# Designing a minibinder against Clostridioides difficile ribonuclease H

The target is ribonuclease H from Clostridioides difficile.

Target sequence: MNLIFNKSIKVKELNEKQEVVFYVDSFFDHMTKNIGYGLLLVINNRVIIKDLGLACMHSVNFSKNILGEIMGVIKATNIAFVNSYKEITIIHNSLGIEKWITNEWSIKDQVVMEYKKIIKNRTQYMKINFKIINTNANAYRKKRYGDGHLKLIYEFRSLAKFASKTIRI

Starting binder sequence: GLTPEQLAEIKKLIAIIEQYKDAQSDGDTAAVARLDAEYNKQFAIVAPFVEGPNGEENLSPENKEWLRKNR

The predicted pose of the binder on its target:
């Protein structure tokens, strides 16, 4: 399985305690057949990193959107490792992202086994707090997440869509 | 689907993101600030192309107006 990322992203070391929050989303485009992911790093209510990419197509027994989220989560922990963050929160949209790590869901897929292996190795260096939210646009988003989250949800979901709509051969 | 012109604008945003990441990796804070501004301008151009499932977000008029004011 190919989980390679093109470039490590490094941010200047922080001088004060700050909540380190990653937002990860994915989008499968039925027209292009691409799986895009979008990623934001937010520290002290400021977007510090904006990223996007494509997931490699794999034969999996779960939704392609979850495959994109897996790639985004791995990328987030990679960024956190490079920047020596000791505790992070990952905002995500799929139950399996955490439940496969905690063994609440059985693992029957090699992609998920590799995902779990990578994340467990990263937890030797950092604490990872998983928080699930609904990233789909609808009238209830504002009520549930507040205005600040709505802007961020719009941005990181758009990044996933931008990636998924580019042409690849 | 997207027009070739819309795709070109999205590719410009992706190029800005890649330059932004390079500037961050180099520790070039002036370039990071400039590229963040370029990103915001280009994001505003391309975001409408992908709103919703087929290019439209399912947001109330109030939420759309809030996003416009806070961009």
């Amino acid at each position: 399985m190919n989980l390679i990322f093109n470039k490590s992203i490094k941010v200047k070391e922080l001088n004060e305690k700050q909540e380190v929050v990653f937002y990860v989303d994915s989008f499968f485009d039925h027209m292009t057949k691409n799986i895009g992911y979008g990623l934001l790093l937010v520290i002290n209510n400021r977007v510090i990193i904006k990223d996007l990419g494509l997931a490699c197509m794999h034969s999996v027994n779960f939704s392609k959107n979850i495959l994109g989220e897996i790639m985004g989560v791995i990328k987030a922990t990679n960024i956190a490792f490079v920047n020596s963050y000791k505790e992070i929160t990952i905002i995500h949209n799929s139950l399996g992202i955490e439940k496969w790590i905690t063994n609440e869901w059985s693992i029957k897929d090699q992609v998920v086994m590799e995902y779990k292996k990578i994340i467990k190795n990263r937890t030797q260096y950092m604490k990872i707090n998983f928080k699930i939210i609904n990233t789909n646009a609808n009238a209830y988003r504002k009520k549930r997440y507040g205005d600040g989250h709505l802007k961020l949800i719009y941005e990181f979901r758009s990044l996933a869509k931008f990636a998924s709509k580019t042409i690849r051969i | 689907g997207l027009t070739p012109e819309q795709l070109a604008e999205i590719k410009k945003l992706i190029a800005i993101i890649e330059q932004y990441k390079d500037a961050q990796s180099d520790g070039d804070t002036a370039a990071v600030a400039r590229l963040d501004a370029e990103y915001n301008k280009q994001f505003a151009i391309v975001a409408p192309f992908v709103e919703g499932p087929n290019g439209e977000e399912n947001l109330s008029p109030e939420n759309k107006e809030w996003l416009r004011k806070n961009r």

Every structure and every change in binding described here comes from computer prediction, with nothing measured at the bench.

## The first helix and the loop after the second

Problem: What happens when the binder takes Lys21Tyr in its first helix and Asn58His in a loop?

Solution: The predicted loss is large, so the starting design remains the reference, the best design so far. Binder Lys21 forms a salt bridge with target Asp51, while Asn58 has no stable contact. The variant cannot be placed reliably on the target. Losing the bridge is a plausible cause, but this trial cannot separate the mutations.

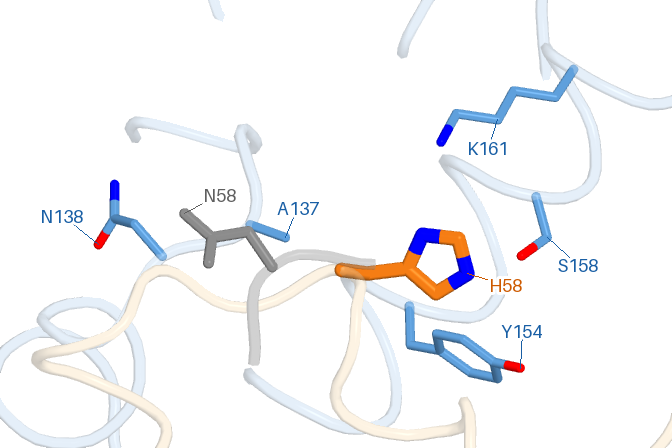
Asn58His laid onto the reference pose near target Tyr154, Ser158 and Lys161, with the old side chain gray, the new one orange and target residues blue. Only one of the repeated predictions is pictured each time, with dashes for its possible hydrogen bonds; the text counts only contacts that most of the models share.

Problem: How does Glu57Arg, in the same binder loop, fare?

Solution: Predicted binding is weaker, and the reference stands. Binder Glu57 only grazes target Lys161, yet with arginine the modelled complex becomes uncertain. Reversing the charge near that lysine may be unfavorable, though so faint a contact explains little.

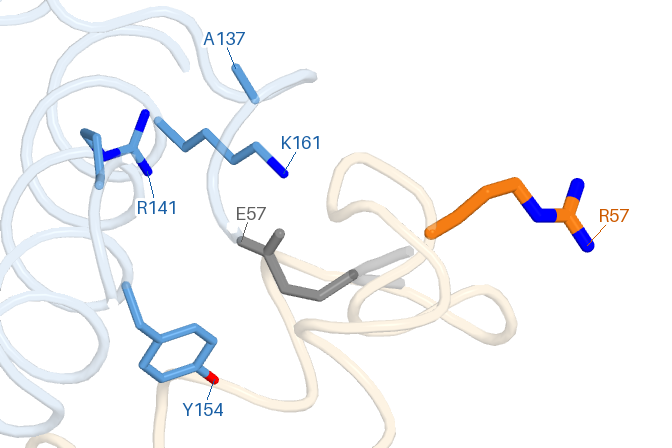
Glu57Arg with target Arg141, Tyr154 and Lys161.

Problem: What does Lys21His do by itself in the binder's first helix?

Solution: It brings a large predicted loss and is dropped. Where lysine lies against target Asp51 and pairs with its charge, histidine yields no dependable arrangement. Histidine is shorter and mostly neutral. Like tyrosine, it probably cannot replace a long, positive side chain here, even though lysine also sits near the like charge of target Lys75.

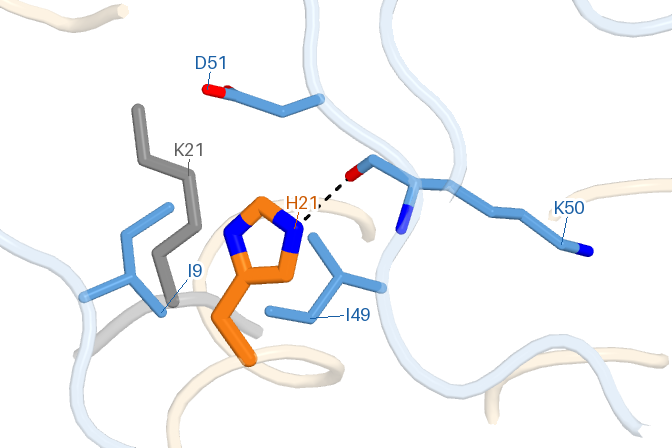
Lys21His with target Ile9, Lys50 and Asp51.

Problem: What about Ile17Arg, one helical turn earlier in the binder?

Solution: Predicted binding is much weaker, so isoleucine stays. Binder Ile17 rests against target Leu52, and the arginine variant finds no convincing fit. A long, charged side chain is probably costly to bury in this hydrophobic contact.

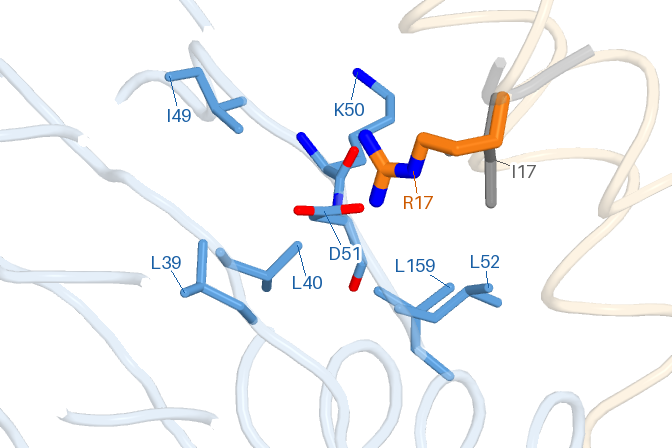
Ile17Arg laid onto the reference pose near target Lys50, Leu52 and Leu159.

Problem: What follows from Pro53Asp, in the loop after the binder's second helix?

Solution: The result is a predicted gain, and this variant becomes the reference. Proline makes no lasting contact. Aspartate lies against target Phe27 and Lys161, hydrogen-bonds to Lys161 through its backbone and forms a salt bridge with target Lys165. A negative charge seems to suit this lysine-rich patch, although the binder also settles differently, so the benefit may not be purely local.

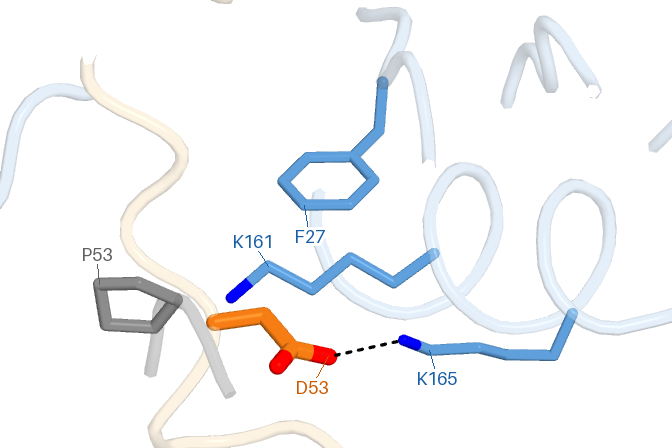
Pro53Asp with target Phe27, Lys161 and Lys165.

Problem: How does the new reference respond to Asp53Asn at that same position?

Solution: A large predicted loss follows, and aspartate is kept. Binder Asn53 merely brushes target Lys161, giving up the backbone hydrogen bond, the contact with target Phe27 and the bridge to target Lys165. Asparagine has nearly the shape of aspartate but no charge, which suggests that charge holds this loop in place.

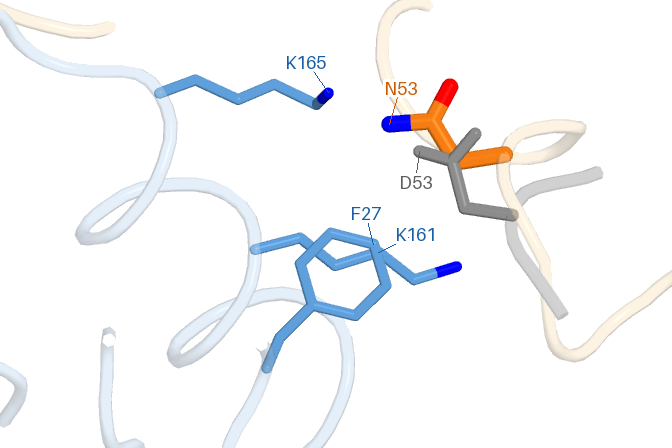
Asp53Asn with target Phe27, Lys161 and Lys165.

Problem: What does Asn54Asp do at the next position in the binder's loop?

Solution: Predicted binding is essentially unchanged, and the mutation is not carried forward. Asparagine skims target Phe27 and Arg157, whereas aspartate forms a salt bridge with Arg157. The binder also repositions, bringing its Tyr20 against target Ile48. The new contacts bring no net benefit, perhaps because pairing charges means stripping water from both.

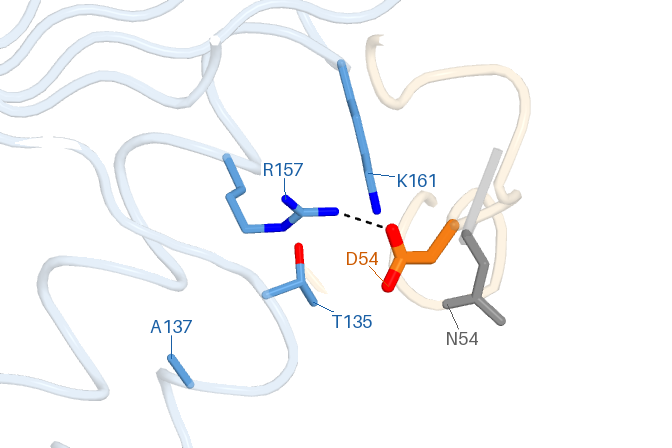
Asn54Asp with target Ala137, Arg157 and Lys161.

## The second and third helices and the loop between them

Problem: What is the effect of Tyr39Lys in the binder's second helix together with Glu62Lys in its third?

Solution: The pair gives much weaker predicted binding and is discarded. Binder Tyr39 lies against target Lys50 and Glu155 and hydrogen-bonds to the latter, while binder Glu62 hardly reaches target Phe62. No trustworthy complex emerges for the variant. The tyrosine has more to lose, but neither mutation is tested alone.

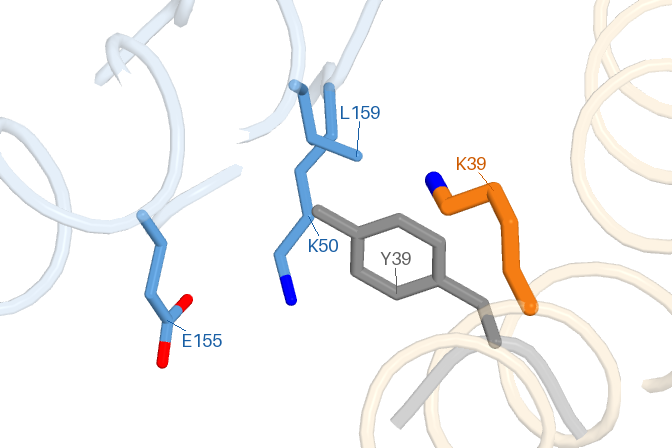
Tyr39Lys with target Lys50, Glu155 and Leu159.

Problem: How does Ala47Ile, further along the binder's second helix, turn out?

Solution: The predicted loss is large, and alanine remains. Binder Ala47 sits snugly against target Tyr154, but isoleucine makes only glancing contact with target Tyr154, Ser158 and Phe162. Binder Phe43 and Glu51 also lose their packing against Tyr154. The branched side chain probably props the surfaces apart.

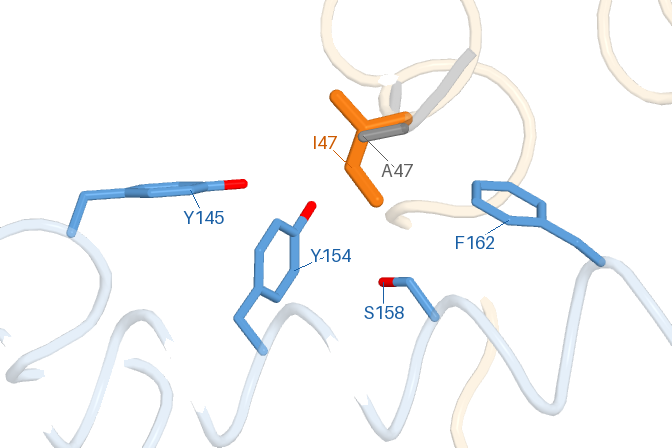
Ala47Ile with target Tyr154, Ser158 and Phe162.

Problem: Back in the binder's loop, what does Asp53Glu change?

Solution: Predicted binding stays about level, so the reference keeps aspartate. Glutamate preserves the contacts with target Phe27 and Lys161, the backbone hydrogen bond and the bridge to target Lys165, while coming near the like charge of target Asp29. Set beside proline and asparagine, it suggests that negative charge matters more here than exact length.

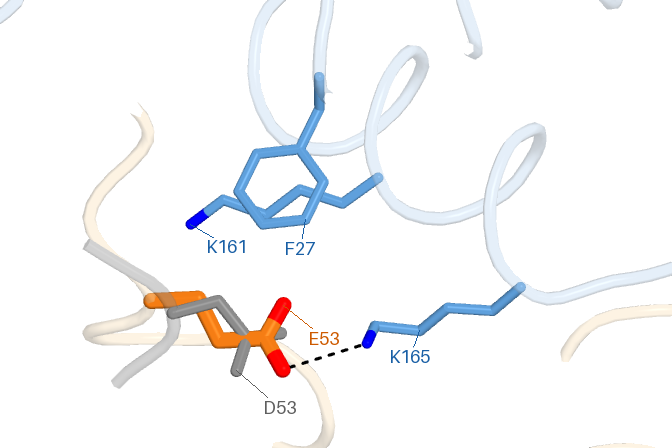
Asp53Glu with target Phe27, Lys161 and Lys165.

## Along the first and second helices

Problem: What does Ile14Leu do in the binder's first helix?

Solution: It weakens predicted binding and is set aside. Both side chains meet target Leu52, and leucine reaches target Thr166 as well. These contacts do not explain the loss, though isoleucine's branching may simply fit the space better.

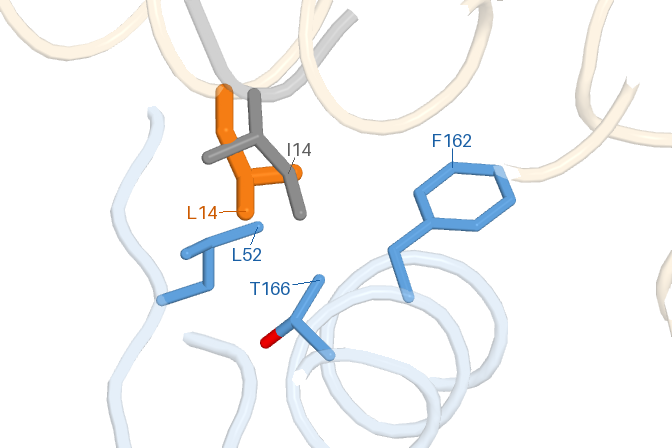
Ile14Leu with target Leu52, Phe162 and Thr166.

Problem: What comes of combining Gln24Tyr in the binder's first helix with Asn40Arg in its second?

Solution: Predicted binding is stronger, and both mutations join Asp53 in the new reference. Binder Gln24 hydrogen-bonds to the backbone of target Ile48, and tyrosine trades that bond for hydrophobic contact with target Val11, Ile48 and Ile49. Binder Asn40 has no regular partner, whereas arginine forms a salt bridge with target Glu155, despite the positive target Lys50 nearby. Binder Tyr20 also gains packing against target Ile48, Ile49 and Lys50. The added burial, the bridge or both could be responsible.

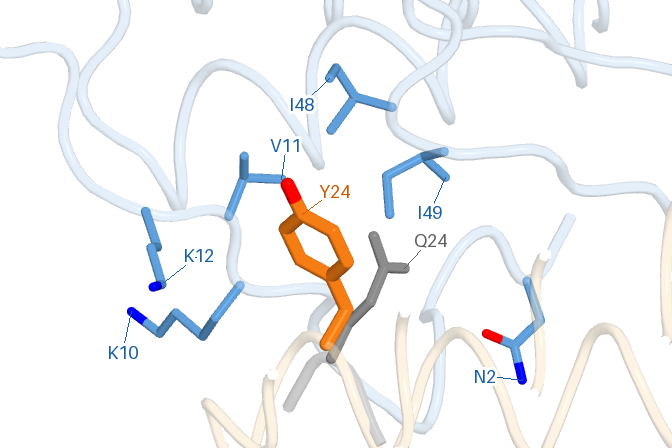
Gln24Tyr with target Val11, Ile48 and Ile49.

Problem: How does the binder take to Ile10Phe, early in its first helix?

Solution: A large predicted loss leaves the reference as it is. Isoleucine leans on target Phe162, and phenylalanine touches both that residue and target Lys165. Farther along the helix, however, binder Ser25 loses its hydrogen bond to the backbone of target Ser8. The larger ring may nudge the helix out of position.

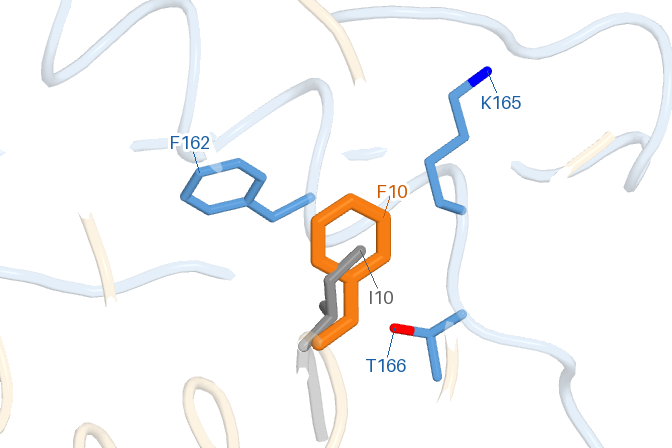
Ile10Phe with target Phe162, Lys165 and Thr166.

Problem: What happens with Ile14Asn and Tyr24Gln, both in the binder's first helix?

Solution: Predicted binding is far weaker, and neither is adopted. Binder Ile14 normally covers target Leu52, and Tyr24 covers target Val11, Ile48 and Ile49. With both made polar, the binder's placement is uncertain. Earlier references accommodate Gln24, which casts suspicion on Asn14, but the trial does not isolate it.

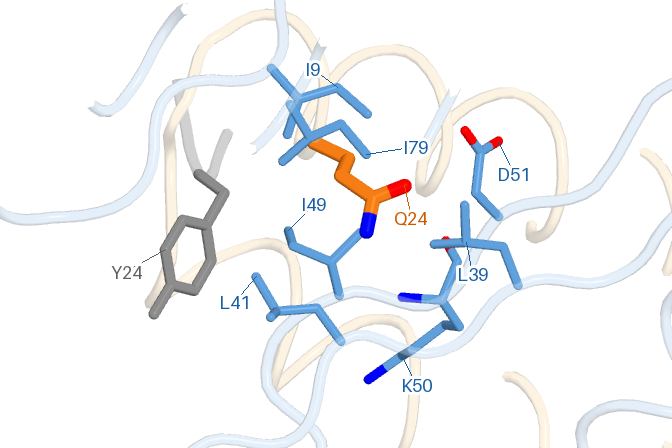
Tyr24Gln laid onto the reference pose near target Ile9, Ile49 and Lys50.

Problem: Where does Asp36Gln, in the binder's second helix, lead?

Solution: It leads to a large predicted loss, so aspartate stays. Binder Asp36 forms a salt bridge with target Lys50, while glutamine just skirts target Val47. The binder moves: its Tyr20 and Arg40 draw away from Lys50, and its Ser25 loses the bond to the backbone of target Ser8. The bridge probably anchors this region, and may also offset the repulsion between binder Arg40 and target Lys50.

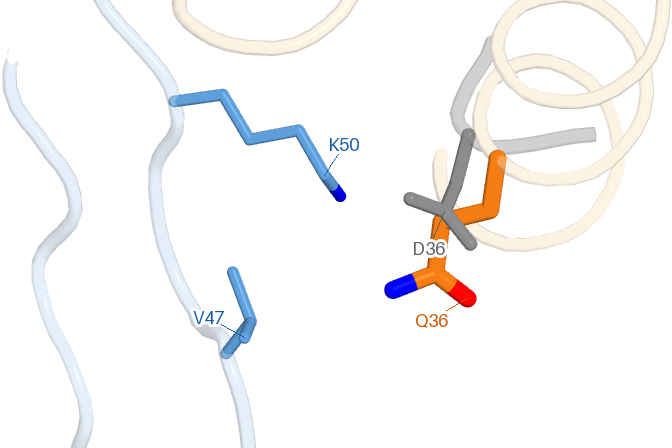
Asp36Gln with target Val47 and Lys50.

Problem: What does Lys11Gln do in the binder's first helix?

Solution: This mutation gives a predicted gain and enters the reference. Lysine scarcely meets target Thr166, whereas glutamine hydrogen-bonds to the backbone of target Arg168. Binder Ile10 gains contact with target Lys165, and in the third helix binder Trp66 now lies against target Ile66 and hydrogen-bonds to target Asp109. A neutral amide may suit this positively charged stretch of the target better than lysine does, though the distant contacts could contribute too.

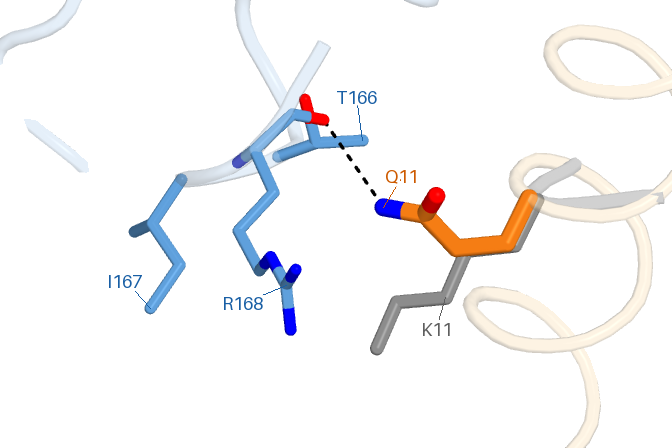
Lys11Gln with target Thr166, Ile167 and Arg168.

Problem: What is the result of Ile10Lys at the neighboring binder position?

Solution: Predicted binding is much weaker, and the reference is retained. Binder Ile10 nestles against target Phe162 and Lys165, and the lysine variant has no reliable placement. It would put a positive charge beside an aromatic ring and another lysine. Together with the phenylalanine result, this suggests that the site favors a medium-sized aliphatic side chain.

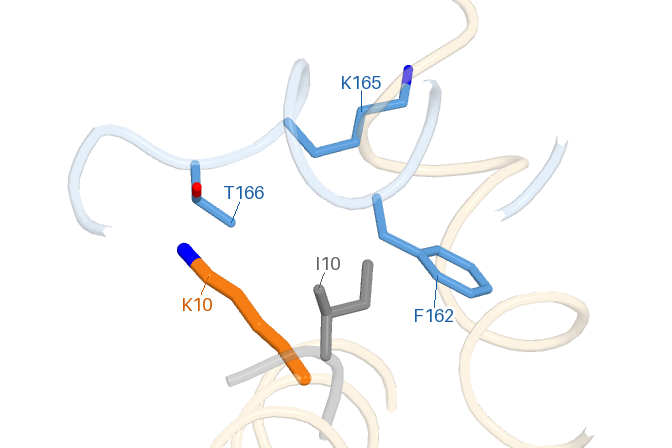
Ile10Lys laid onto the reference pose near target Phe162, Lys165 and Thr166.

## What this target wants from a binder

The best design carries Lys11Gln, Gln24Tyr, Asn40Arg and Pro53Asp. It shows a large predicted gain over the start, and its interface is modelled with confidence.

Final binder sequence: GLTPEQLAEIQKLIAIIEQYKDAYSDGDTAAVARLDAEYRKQFAIVAPFVEGDNGEENLSPENKEWLRKNR

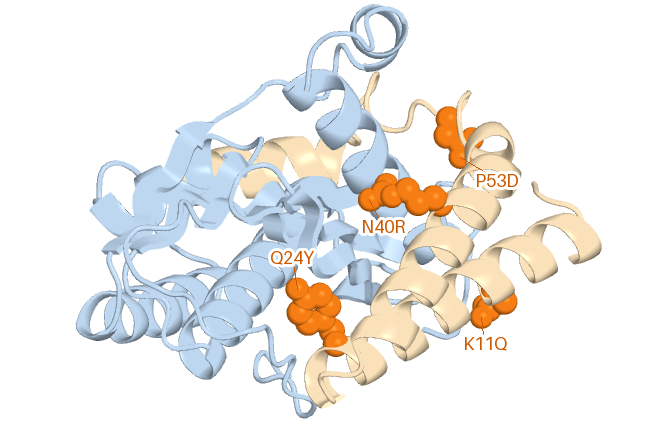
The whole final complex, with the target pale blue, the binder pale orange and the side chains that differ from the start shown as orange spheres.

The predictions favor a closely fitted hydrophobic center. Binder Ile10 meets target Phe162, and binder Ile14 and Ile17 cover target Leu52, with isoleucine outperforming every replacement tried. Binder position 47 favors a small side chain against target Tyr154. Binder Leu13, Phe43, Val46 and Val50 also surround target Phe162, and binder Trp66 reaches the patch around target Trp100, though none of these is varied.

Around that center, the predictions favor specific charge pairs: binder Lys21 with target Asp51, binder Asp36 with target Lys50, and aspartate or glutamate at binder position 53 with target Lys165. Binder position 11 does better with glutamine, which bonds to the backbone of target Arg168. Binder Tyr24 over target Val11, Ile48 and Ile49 and binder Arg40 beside target Glu155 are favored as a pair. Binder Tyr39, against target Lys50 and Glu155, looks worth keeping, although it is only changed alongside another mutation.

The changes to avoid, on these predictions, are charge at binder positions 10 and 17, extra bulk at 10 and 47, neutral replacements at 21, 36 and 53, and arginine at 57. An added contact is not enough by itself: binder Asp54 gains a salt bridge with no predicted benefit, and binder Leu14 touches more of the target while predicted binding weakens.